The binder covered a mostly helical, largely nonpolar surface of a DUF6973 domain-containing protein from Streptomyces, with aromatic rings and prolines along it and acidic side chains toward one end. All structures and binding outcomes described here came from computation, and none was measured.

Target sequence: MLMIWEFKRIGGTRALEPTAGQALAYPVLLDPSYLTNYMTKSEAAYCAWNPIDCTYAWDSSKKALAQARSWYVDSTLYKGIGDAFRHCYWNGRMEIRLSTDDAYQFATRHESDSRGVDKEMDMRNNSIGRGIGRSKTGQSSATTKVRDACRSAQRQGKLWITRNGSLVRSSS

Starting minibinder, 81 residues: DDLIRQIAEFMIRGLAYLVSEQAKKRKGISEDKLERLLEFLEEKAELYLSDEFIKEIENMSTSEIRAEYRKYRDEALDILR

The predicted pose of the binder on its target:
């Protein structure tokens, strides 16, 4: 539930505009649900304490999804090989940009609302992606190398997918 | 750039989220504190999205930006106290 407030202007033309700032603040900036539209509550709490790192995690997530859509058919983007690649690449990018602990925290909290085999699938692929990221950290073109290594891992059956309620290798 | 603006946006969204969650824990925040808190958040939103602030953080290290956020986060939490 949003508070219905009317902000008052305090000084100059643009520095503080309570009425215009109300339009600026409520639907976009000060709506607490904005974070939970895109992440779990556990993830949002971590994000709010670490917003700079959260920005890098969010950017990595967008780029991983875009790459998966470019390389994989839509039907595999949910619990299939495209989804396995996306989680691998997302985590590899976060490992390069963040500490291992922060990458682990963002990924694990992102999966906090998942259950059973689907959660285990994502957690395994996340962990594999961070391992790939560690192996490329500090190298030139590390992000591209992680991207390509995650695709190779998917093709070689080193990632996990769900099939008929069971975890299977990504080449099955 | 686009990433720098996203950092500023997440700083504001982070403050709003923290304040909302802490306010829920306290149950029955006074009208005065709530007004001060929204005024504070509005002021920081205006600051963080200004061209002047975006230009400043382009020249800041990640560590300096984190310190800036912690300062305002702690100020917001102090209003709740």
């Amino acid at each position: 539930m949003l508070m219905i407030w009317e902000f008052k202007r305090i000084g100059g033309t643009r520095a503080l505009e309570p009425t215009a700032g109300q339009a600026l603040a409520y639907p976009v900036l000060l709506d607490p649900s904005y974070l939970t539209n895109y992440m779990t509550k556990s993830e949002a709490a971590y994000c709010a304490w670490n917003p700079i790192d959260c920005t890098y995690a969010w950017d990595s997530s967008k780029k991983a999804l875009a790459q998966a859509r470019s390389w994989y058919v839509d039907s595999t983007l949910y619990k299939g090989i495209g989804d396995a690649f996306r989680h691998c690449y997302w985590n590899g990018r976060m490992e390069i940009r963040l500490s291992t602990d922060d990458a682990y925290q963002f990924a694990t909290r992102h999966e906090s609302d998942s259950r059973g085999v689907d959660k285990e699938m994502d957690m395994r692929n996340n962990s594999i992606g961070r391992g790939i990221g560690r192996s490329k950290t500090g190298q030139s073109s590390a992000t591209t190398k992680v991207r390509d290594a995650c695709r190779s891992a998917q093709r070689q059956g080193k990632l996990w997918i769900t099939r008929n309620g069971s975890l299977v290798r990504s080449s099955s | 750039d686009d990433l720098i603006r996203q950092i500023a946006e997440f700083m504001i969204r982070g403050l709003a989220y923290l304040v909302s969650e802490q306010a829920k824990k306290r149950k029955g925040i006074s009208e005065d504190k709530l007004e001060r808190l929204l005024e504070f958040l509005e002021e920081k939103a205006e600051l963080y999205l200004s061209d002047e602030f975006i230009k400043e953080i382009e020249n800041m290290s990640t560590s300096e930006i984190r310190a800036e956020y912690r300062k305002y986060r702690d100020e917001a939490l102090d209003i709740l106290r």

The binder's first helix lay across this surface, with Phe10 against the target's Leu35, Cys47, Pro51, Cys54, Thr55 and Trp58. Its second helix reached the target's Trp5, Leu29 and Leu30, and its fourth ran beside the stretch from Ala48 to Asp53. Each variant was made from the baseline, the best design up to that point, and compared with it.

## Variant 1: positions 7, 34 and 45

The binder's isoleucine 7 was changed to serine, leucine 34 to phenylalanine and alanine 45 to methionine. Ile7 had rested on the target's Thr55 and Leu34 on its Trp5, while Ala45 had no stable contact.

The combination was predicted to be severely damaging. The binder shifted, with Ser7 still on the target's Thr55, Phe34 against Trp5, Glu6 and Phe7, and Met45 on Pro27. The larger side chains may have displaced it, but no single mutation could be blamed.

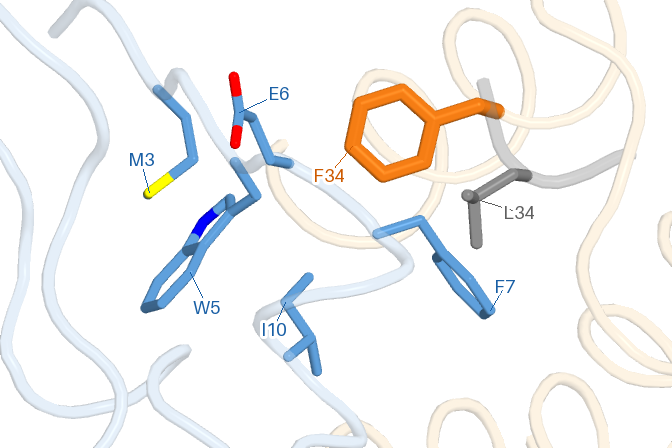
Binder leucine 34 to phenylalanine near the target's Trp5, Glu6 and Phe7, with the old side chain gray, the new one orange and target residues blue. Throughout, dashed lines are the polar contacts of just the one model drawn; some don't hold up in repeat predictions, and the text doesn't count them.

## Variant 2: positions 14 and 34

Binder glycine 14, which only grazed the target's Ala48, was mutated to tyrosine. Leucine 34, on the target's Trp5, again went to phenylalanine.

These mutations were expected to hurt greatly. In a shifted pose, Tyr14 met the target's Leu35, Met39, Cys47, Ala48, Pro51 and Cys54, and Phe34 met Met3, Trp5 and Leu16. Meanwhile the binder's Phe10 lost Leu35, Cys47 and Pro51, suggesting that the new tyrosine competed for a site already filled.

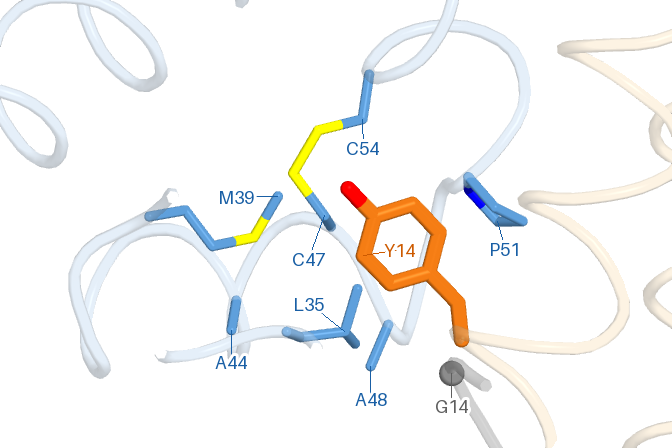
Binder glycine 14 to tyrosine, with the target's Leu35, Cys47, Ala48 and Pro51.

## Variant 3: position 45

The only mutation was alanine 45 to tyrosine, at a site on the binder's second helix with no lasting target contact.

It was predicted to be damaging. Tyr45 reached the target's Leu29 and Leu30, and the binder moved. A ring can suit such leucines chemically, but there was probably too little room for it in the original arrangement.

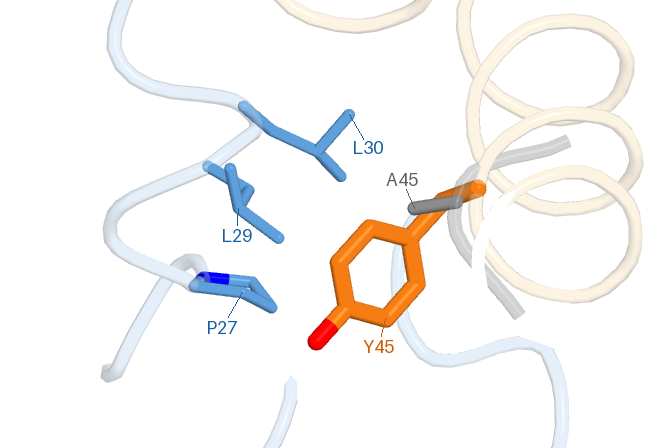
Binder alanine 45 to tyrosine, beside the target's Pro27, Leu29 and Leu30.

## Variant 4: positions 11, 38 and 66

This variant changed binder methionine 11 to phenylalanine, leucine 38 to isoleucine and arginine 66 to lysine. The old residues had, respectively, touched the target's Pro51, touched Trp5 and formed a salt bridge with Asp53.

The predicted damage was large. The binder could not be placed reliably, so there were no contacts from which to explain the result.

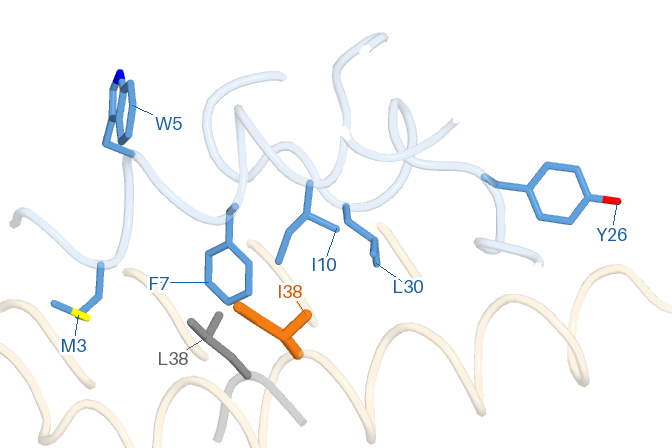
Binder leucine 38 to isoleucine, with the target's Met3, Trp5 and Phe7.

## Variant 5: position 3

Leucine 3, near the start of the binder's first helix, was changed to alanine. It had lain against the target's Tyr56 and Asp59.

The shorter side chain was expected to hurt. Ala3 merely brushed the target's Thr55, and the pose changed. Leucine's nonpolar reach toward the Tyr56 ring probably helped secure this end of the helix.

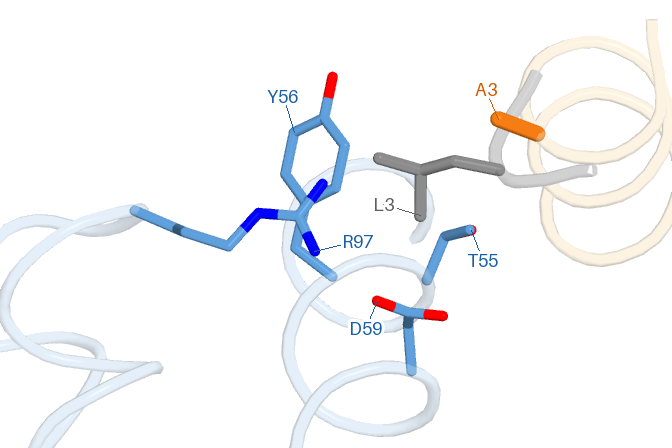
Binder leucine 3 to alanine, near the target's Thr55, Tyr56 and Asp59.

## Variant 6: position 16

In the binder's first helix, alanine 16 was mutated to threonine. The alanine had touched the target's Leu30.

This was predicted to be advantageous, and it became the baseline. As the binder repositioned, Thr16 kept the target's Leu30, added Pro32 and hydrogen-bonded to the backbone of Leu29. Threonine offers both a methyl and a hydroxyl group, which likely suited a spot where nonpolar side chains bordered an accessible backbone.

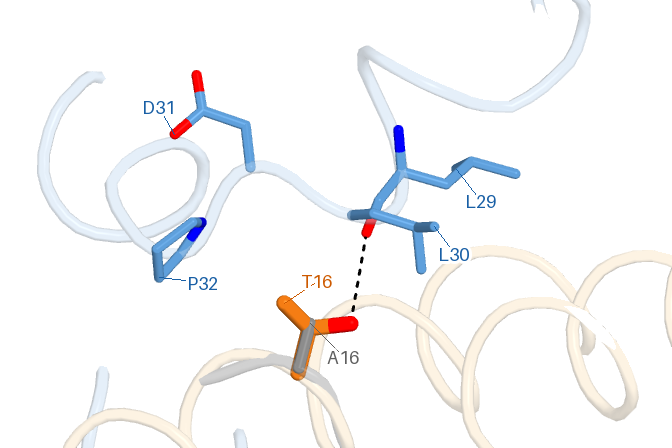
Binder alanine 16 to threonine, with the target's Leu29, Leu30, Asp31 and Pro32.

## Variant 7: positions 18, 45 and 49

Binder leucine 18 went to valine, alanine 45 to leucine and leucine 49 to methionine. In the baseline, Leu18 touched the target's Trp49, Ala45 its Tyr26, and Leu49 both Tyr26 and Leu29.

Together they were expected to hurt. Val18 met the target's Ala48 and Trp49, and Leu45 met Tyr26, Leu29 and Leu30, but Met49 kept only Leu29. The binder's Thr16 also lost its hydrogen bond. Crowding at position 45 would fit the earlier methionine and tyrosine results, though the other mutations may have contributed.

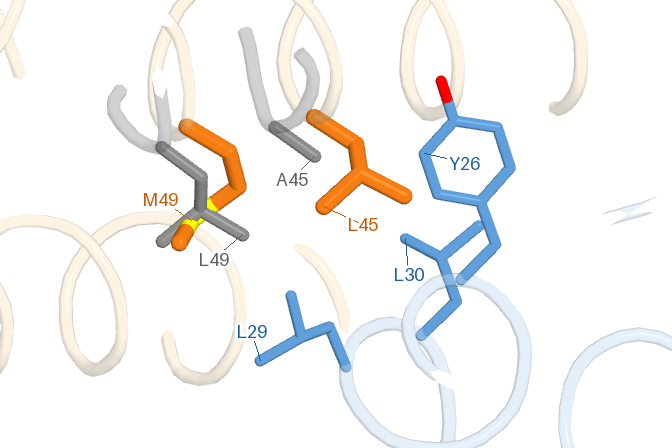
Binder alanine 45 to leucine and leucine 49 to methionine, with the target's Tyr26, Leu29 and Leu30.

## Variant 8: positions 13 and 62

Binder arginine 13, on the target's Leu29 and Tyr34, was changed to glutamate. Threonine 62, in faint contact with the target's Ile52 and Tyr56, was changed to arginine.

The pair was predicted to be tolerated, with no clear gain, so the baseline stayed. Glu13 retained only the target's Tyr34, while Arg62 lay along Ile52 and Tyr56 and hydrogen-bonded to the Arg97 backbone. The shifted binder lost its Thr16 hydrogen bond and the contacts of Ala45 and Leu49 with the target's Tyr26. Gains and losses may have cancelled.

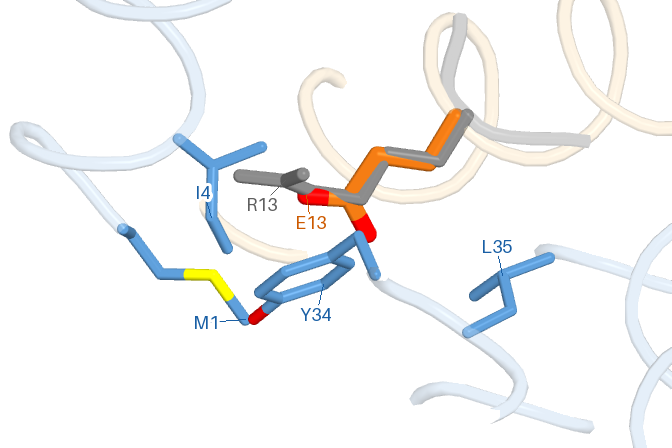
Binder arginine 13 to glutamate near the target's Tyr34 and Leu35, with the old binder laid onto the new pose.

## Variant 9: position 38

Leucine 38 to isoleucine was now tested alone. In this baseline, the binder's Leu38 had no consistent target partner.

The swap was expected to neither help nor hurt, and it was not kept. Ile38 skimmed the target's Ile4 in a shifted pose, and binder Leu49 lost the target's Tyr26. This tolerance cast suspicion on the other mutations in variant 4, although the baseline had since changed.

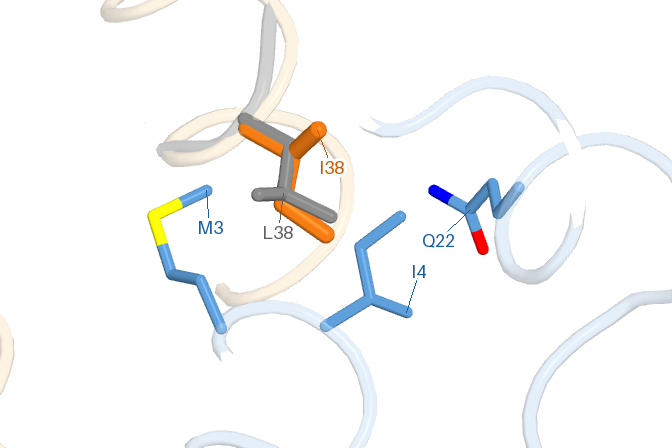
Binder leucine 38 to isoleucine near the target's Met3, Ile4 and Gln22, with the old binder superimposed on the new pose.

## Variant 10: positions 6, 26 and 65

The binder's glutamine 6 became glutamate, arginine 26 became lysine and isoleucine 65 became leucine. Gln6 had lightly touched the target's Thr55, Trp58 and Asp59, Arg26 sat in a loop without steady contact, and Ile65 rested on the target's Ile52.

This set was expected to help, and all three mutations entered the baseline. Glu6 formed a salt bridge with the target's Lys62, though it also approached the like-charged Asp59. Lys26 remained unengaged and Leu65 stayed on Ile52. Elsewhere, binder Thr62 gained a hydrogen bond to the target's Tyr56, and Met11 left Pro51. The new polar interactions may explain the gain, but no mutation was isolated.

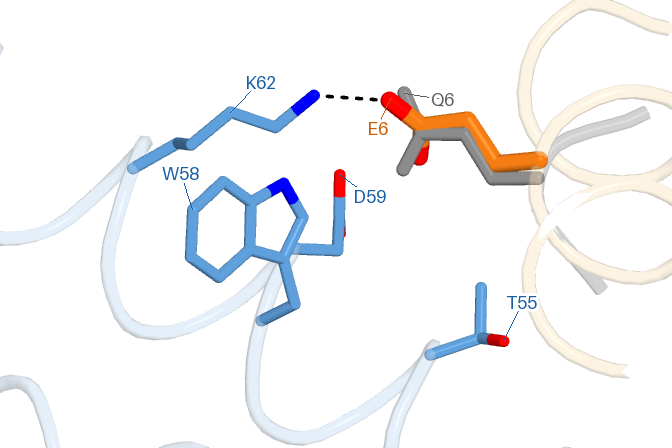
Binder glutamine 6 to glutamate, with the target's Thr55, Trp58, Asp59 and Lys62.

## Variant 11: positions 14, 62 and 73

Binder glycine 14 was mutated to serine, threonine 62 to proline and arginine 73 to phenylalanine. Gly14 had barely reached the target's Leu35 and Ala48, Thr62 had hydrogen-bonded to Tyr56, and Arg73 had lain on Trp49.

The variant was predicted to be highly damaging. Ser14 pressed on the target's Ala48 and Pro51, Phe73 kept Trp49, and Pro62 had no stable partner. Proline could not make threonine's hydrogen bond and may have disturbed the helix. Position 14 may also have lacked room even for serine.

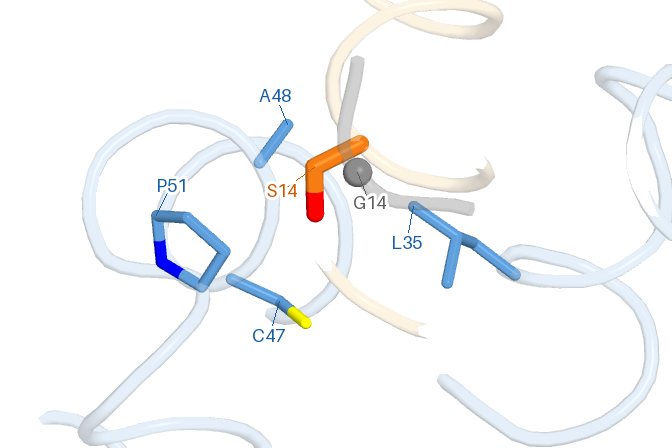
Binder glycine 14 to serine, with the target's Leu35, Cys47, Ala48 and Pro51.

## Variant 12: positions 17 and 18

Binder tyrosine 17 was changed to glutamine and leucine 18 to alanine. Tyr17 had spanned the target's Leu35, Thr36, Ala44 and Ala48, and Leu18 had touched Trp49.

A large loss of binding was predicted. Gln17 kept only the target's Leu35 and Ala48, Ala18 scarcely reached Ala48, and binder Phe10 lost Cys47. Removing so much nonpolar surface probably left the middle of the interface poorly filled.

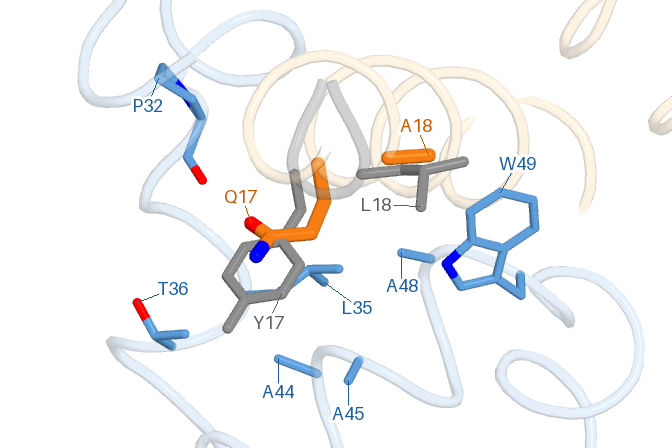
Binder tyrosine 17 to glutamine and leucine 18 to alanine, with the target's Leu35, Thr36, Ala44, Ala48 and Trp49.

## Variant 13: positions 13 and 17

Binder arginine 13, against the target's Leu29 and Tyr34, went to phenylalanine. Tyrosine 17, on the target's Leu35, Thr36, Ala44 and Ala48, went to leucine.

These mutations were expected to hurt. The binder moved, bringing Phe13 onto the target's Trp5, Phe7, Leu35 and Met39, and Leu17 onto Pro32, Thr36, Ala44 and Ala48. Binder Phe10 lost the target's Leu35 and Cys47. As in variant 2, a new ring seemed to gain contacts at Phe10's expense.

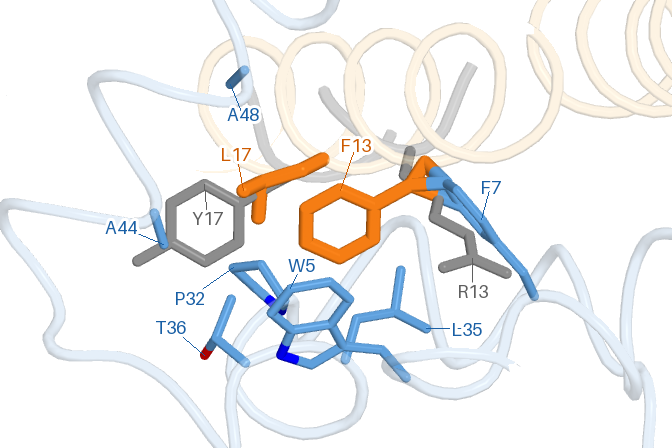
Binder arginine 13 to phenylalanine and tyrosine 17 to leucine, with the target's Trp5, Phe7, Pro32, Leu35 and Ala48.

## Variant 14: positions 3, 46 and 66

The binder's leucine 3 was changed to lysine, glutamate 46 to arginine and arginine 66 to glutamine. Leu3 had touched the target's Tyr56 and Asp59, Glu46 had touched Tyr26, and Arg66 had paired with Asp53.

The changes were predicted to be damaging. Lys3 kept the target's Tyr56 and formed a salt bridge with Asp59, but came near the positive Lys63. Arg46 stayed on Tyr26, while Gln66 only brushed Ile52. The new ion pair perhaps failed to repay the loss of the old one and of the hydrogen bond from binder Thr62.

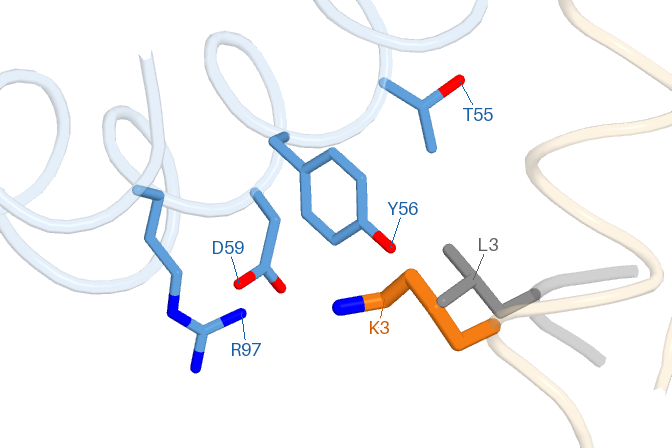
Binder leucine 3 to lysine, with the target's Thr55, Tyr56 and Asp59.

## Variant 15: positions 62 and 77

Binder threonine 62, hydrogen-bonded to the target's Tyr56, was mutated to arginine. Leucine 77, which just grazed the target's Trp49, was mutated to phenylalanine.

The pair was predicted to be advantageous, and both were kept. Arg62 lay on the target's Ile52 and Tyr56 and hydrogen-bonded to the backbone of Arg97, despite their like charges. Phe77 settled against Trp49, while binder Glu6 lost both its salt bridge and its unfavorable approach to Asp59. Better coverage of the target's rings plausibly helped, but Arg62 had also appeared in a neutral variant, and neither mutation was tested alone.

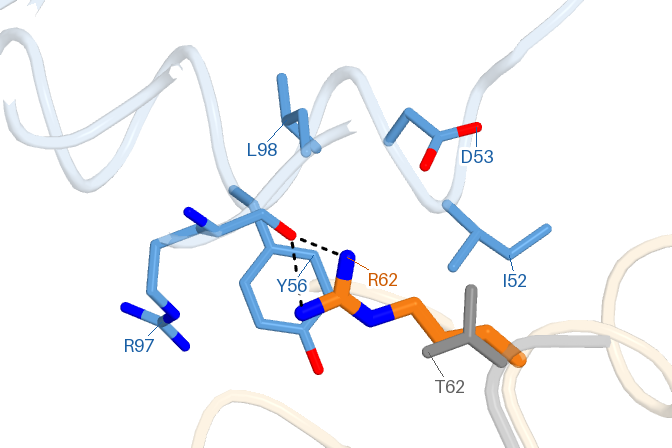
Binder threonine 62 to arginine, with the target's Ile52, Tyr56 and Arg97.

## The resulting design

Variant 15 was the best overall, with a confidently modelled interface and a large predicted improvement over the start. It carried Glu6, Thr16, Lys26, Arg62, Leu65 and Phe77.

Final sequence: DDLIREIAEFMIRGLTYLVSEQAKKKKGISEDKLERLLEFLEEKAELYLSDEFIKEIENMSRSELRAEYRKYRDEAFDILR

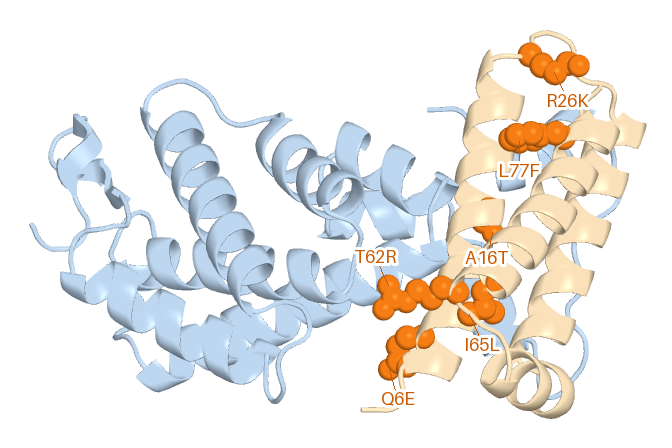
The final complex, with the target pale blue, the binder pale orange and side chains that differ from the start as orange spheres.

The predictions favored a nonpolar core on the binder's first helix: Phe10 against the target's Leu35, Cys47, Pro51 and Trp58, Tyr17 over Ala44 and Ala48, and Leu18 beside Trp49. They also favored binder Leu3 at the target's Tyr56, and a small hydroxyl-bearing residue, Thr16, by the Leu29 backbone. Only those last two preferences had support from single mutations.

On the fourth helix, the favored design placed Arg62 along the target's Ile52 and Tyr56, Arg66 opposite Asp53 and an aromatic Phe77 on Trp49. Binder position 38 accepted either leucine or isoleucine.

The predictions argued against enlarging binder Ala45 and, less directly, against replacing Gly14, shrinking Tyr17 and Leu18, putting proline at position 62 or giving up Arg66. Above all, they favored filling space at the edges of the interface while avoiding new rings that drew Phe10 away from its partners.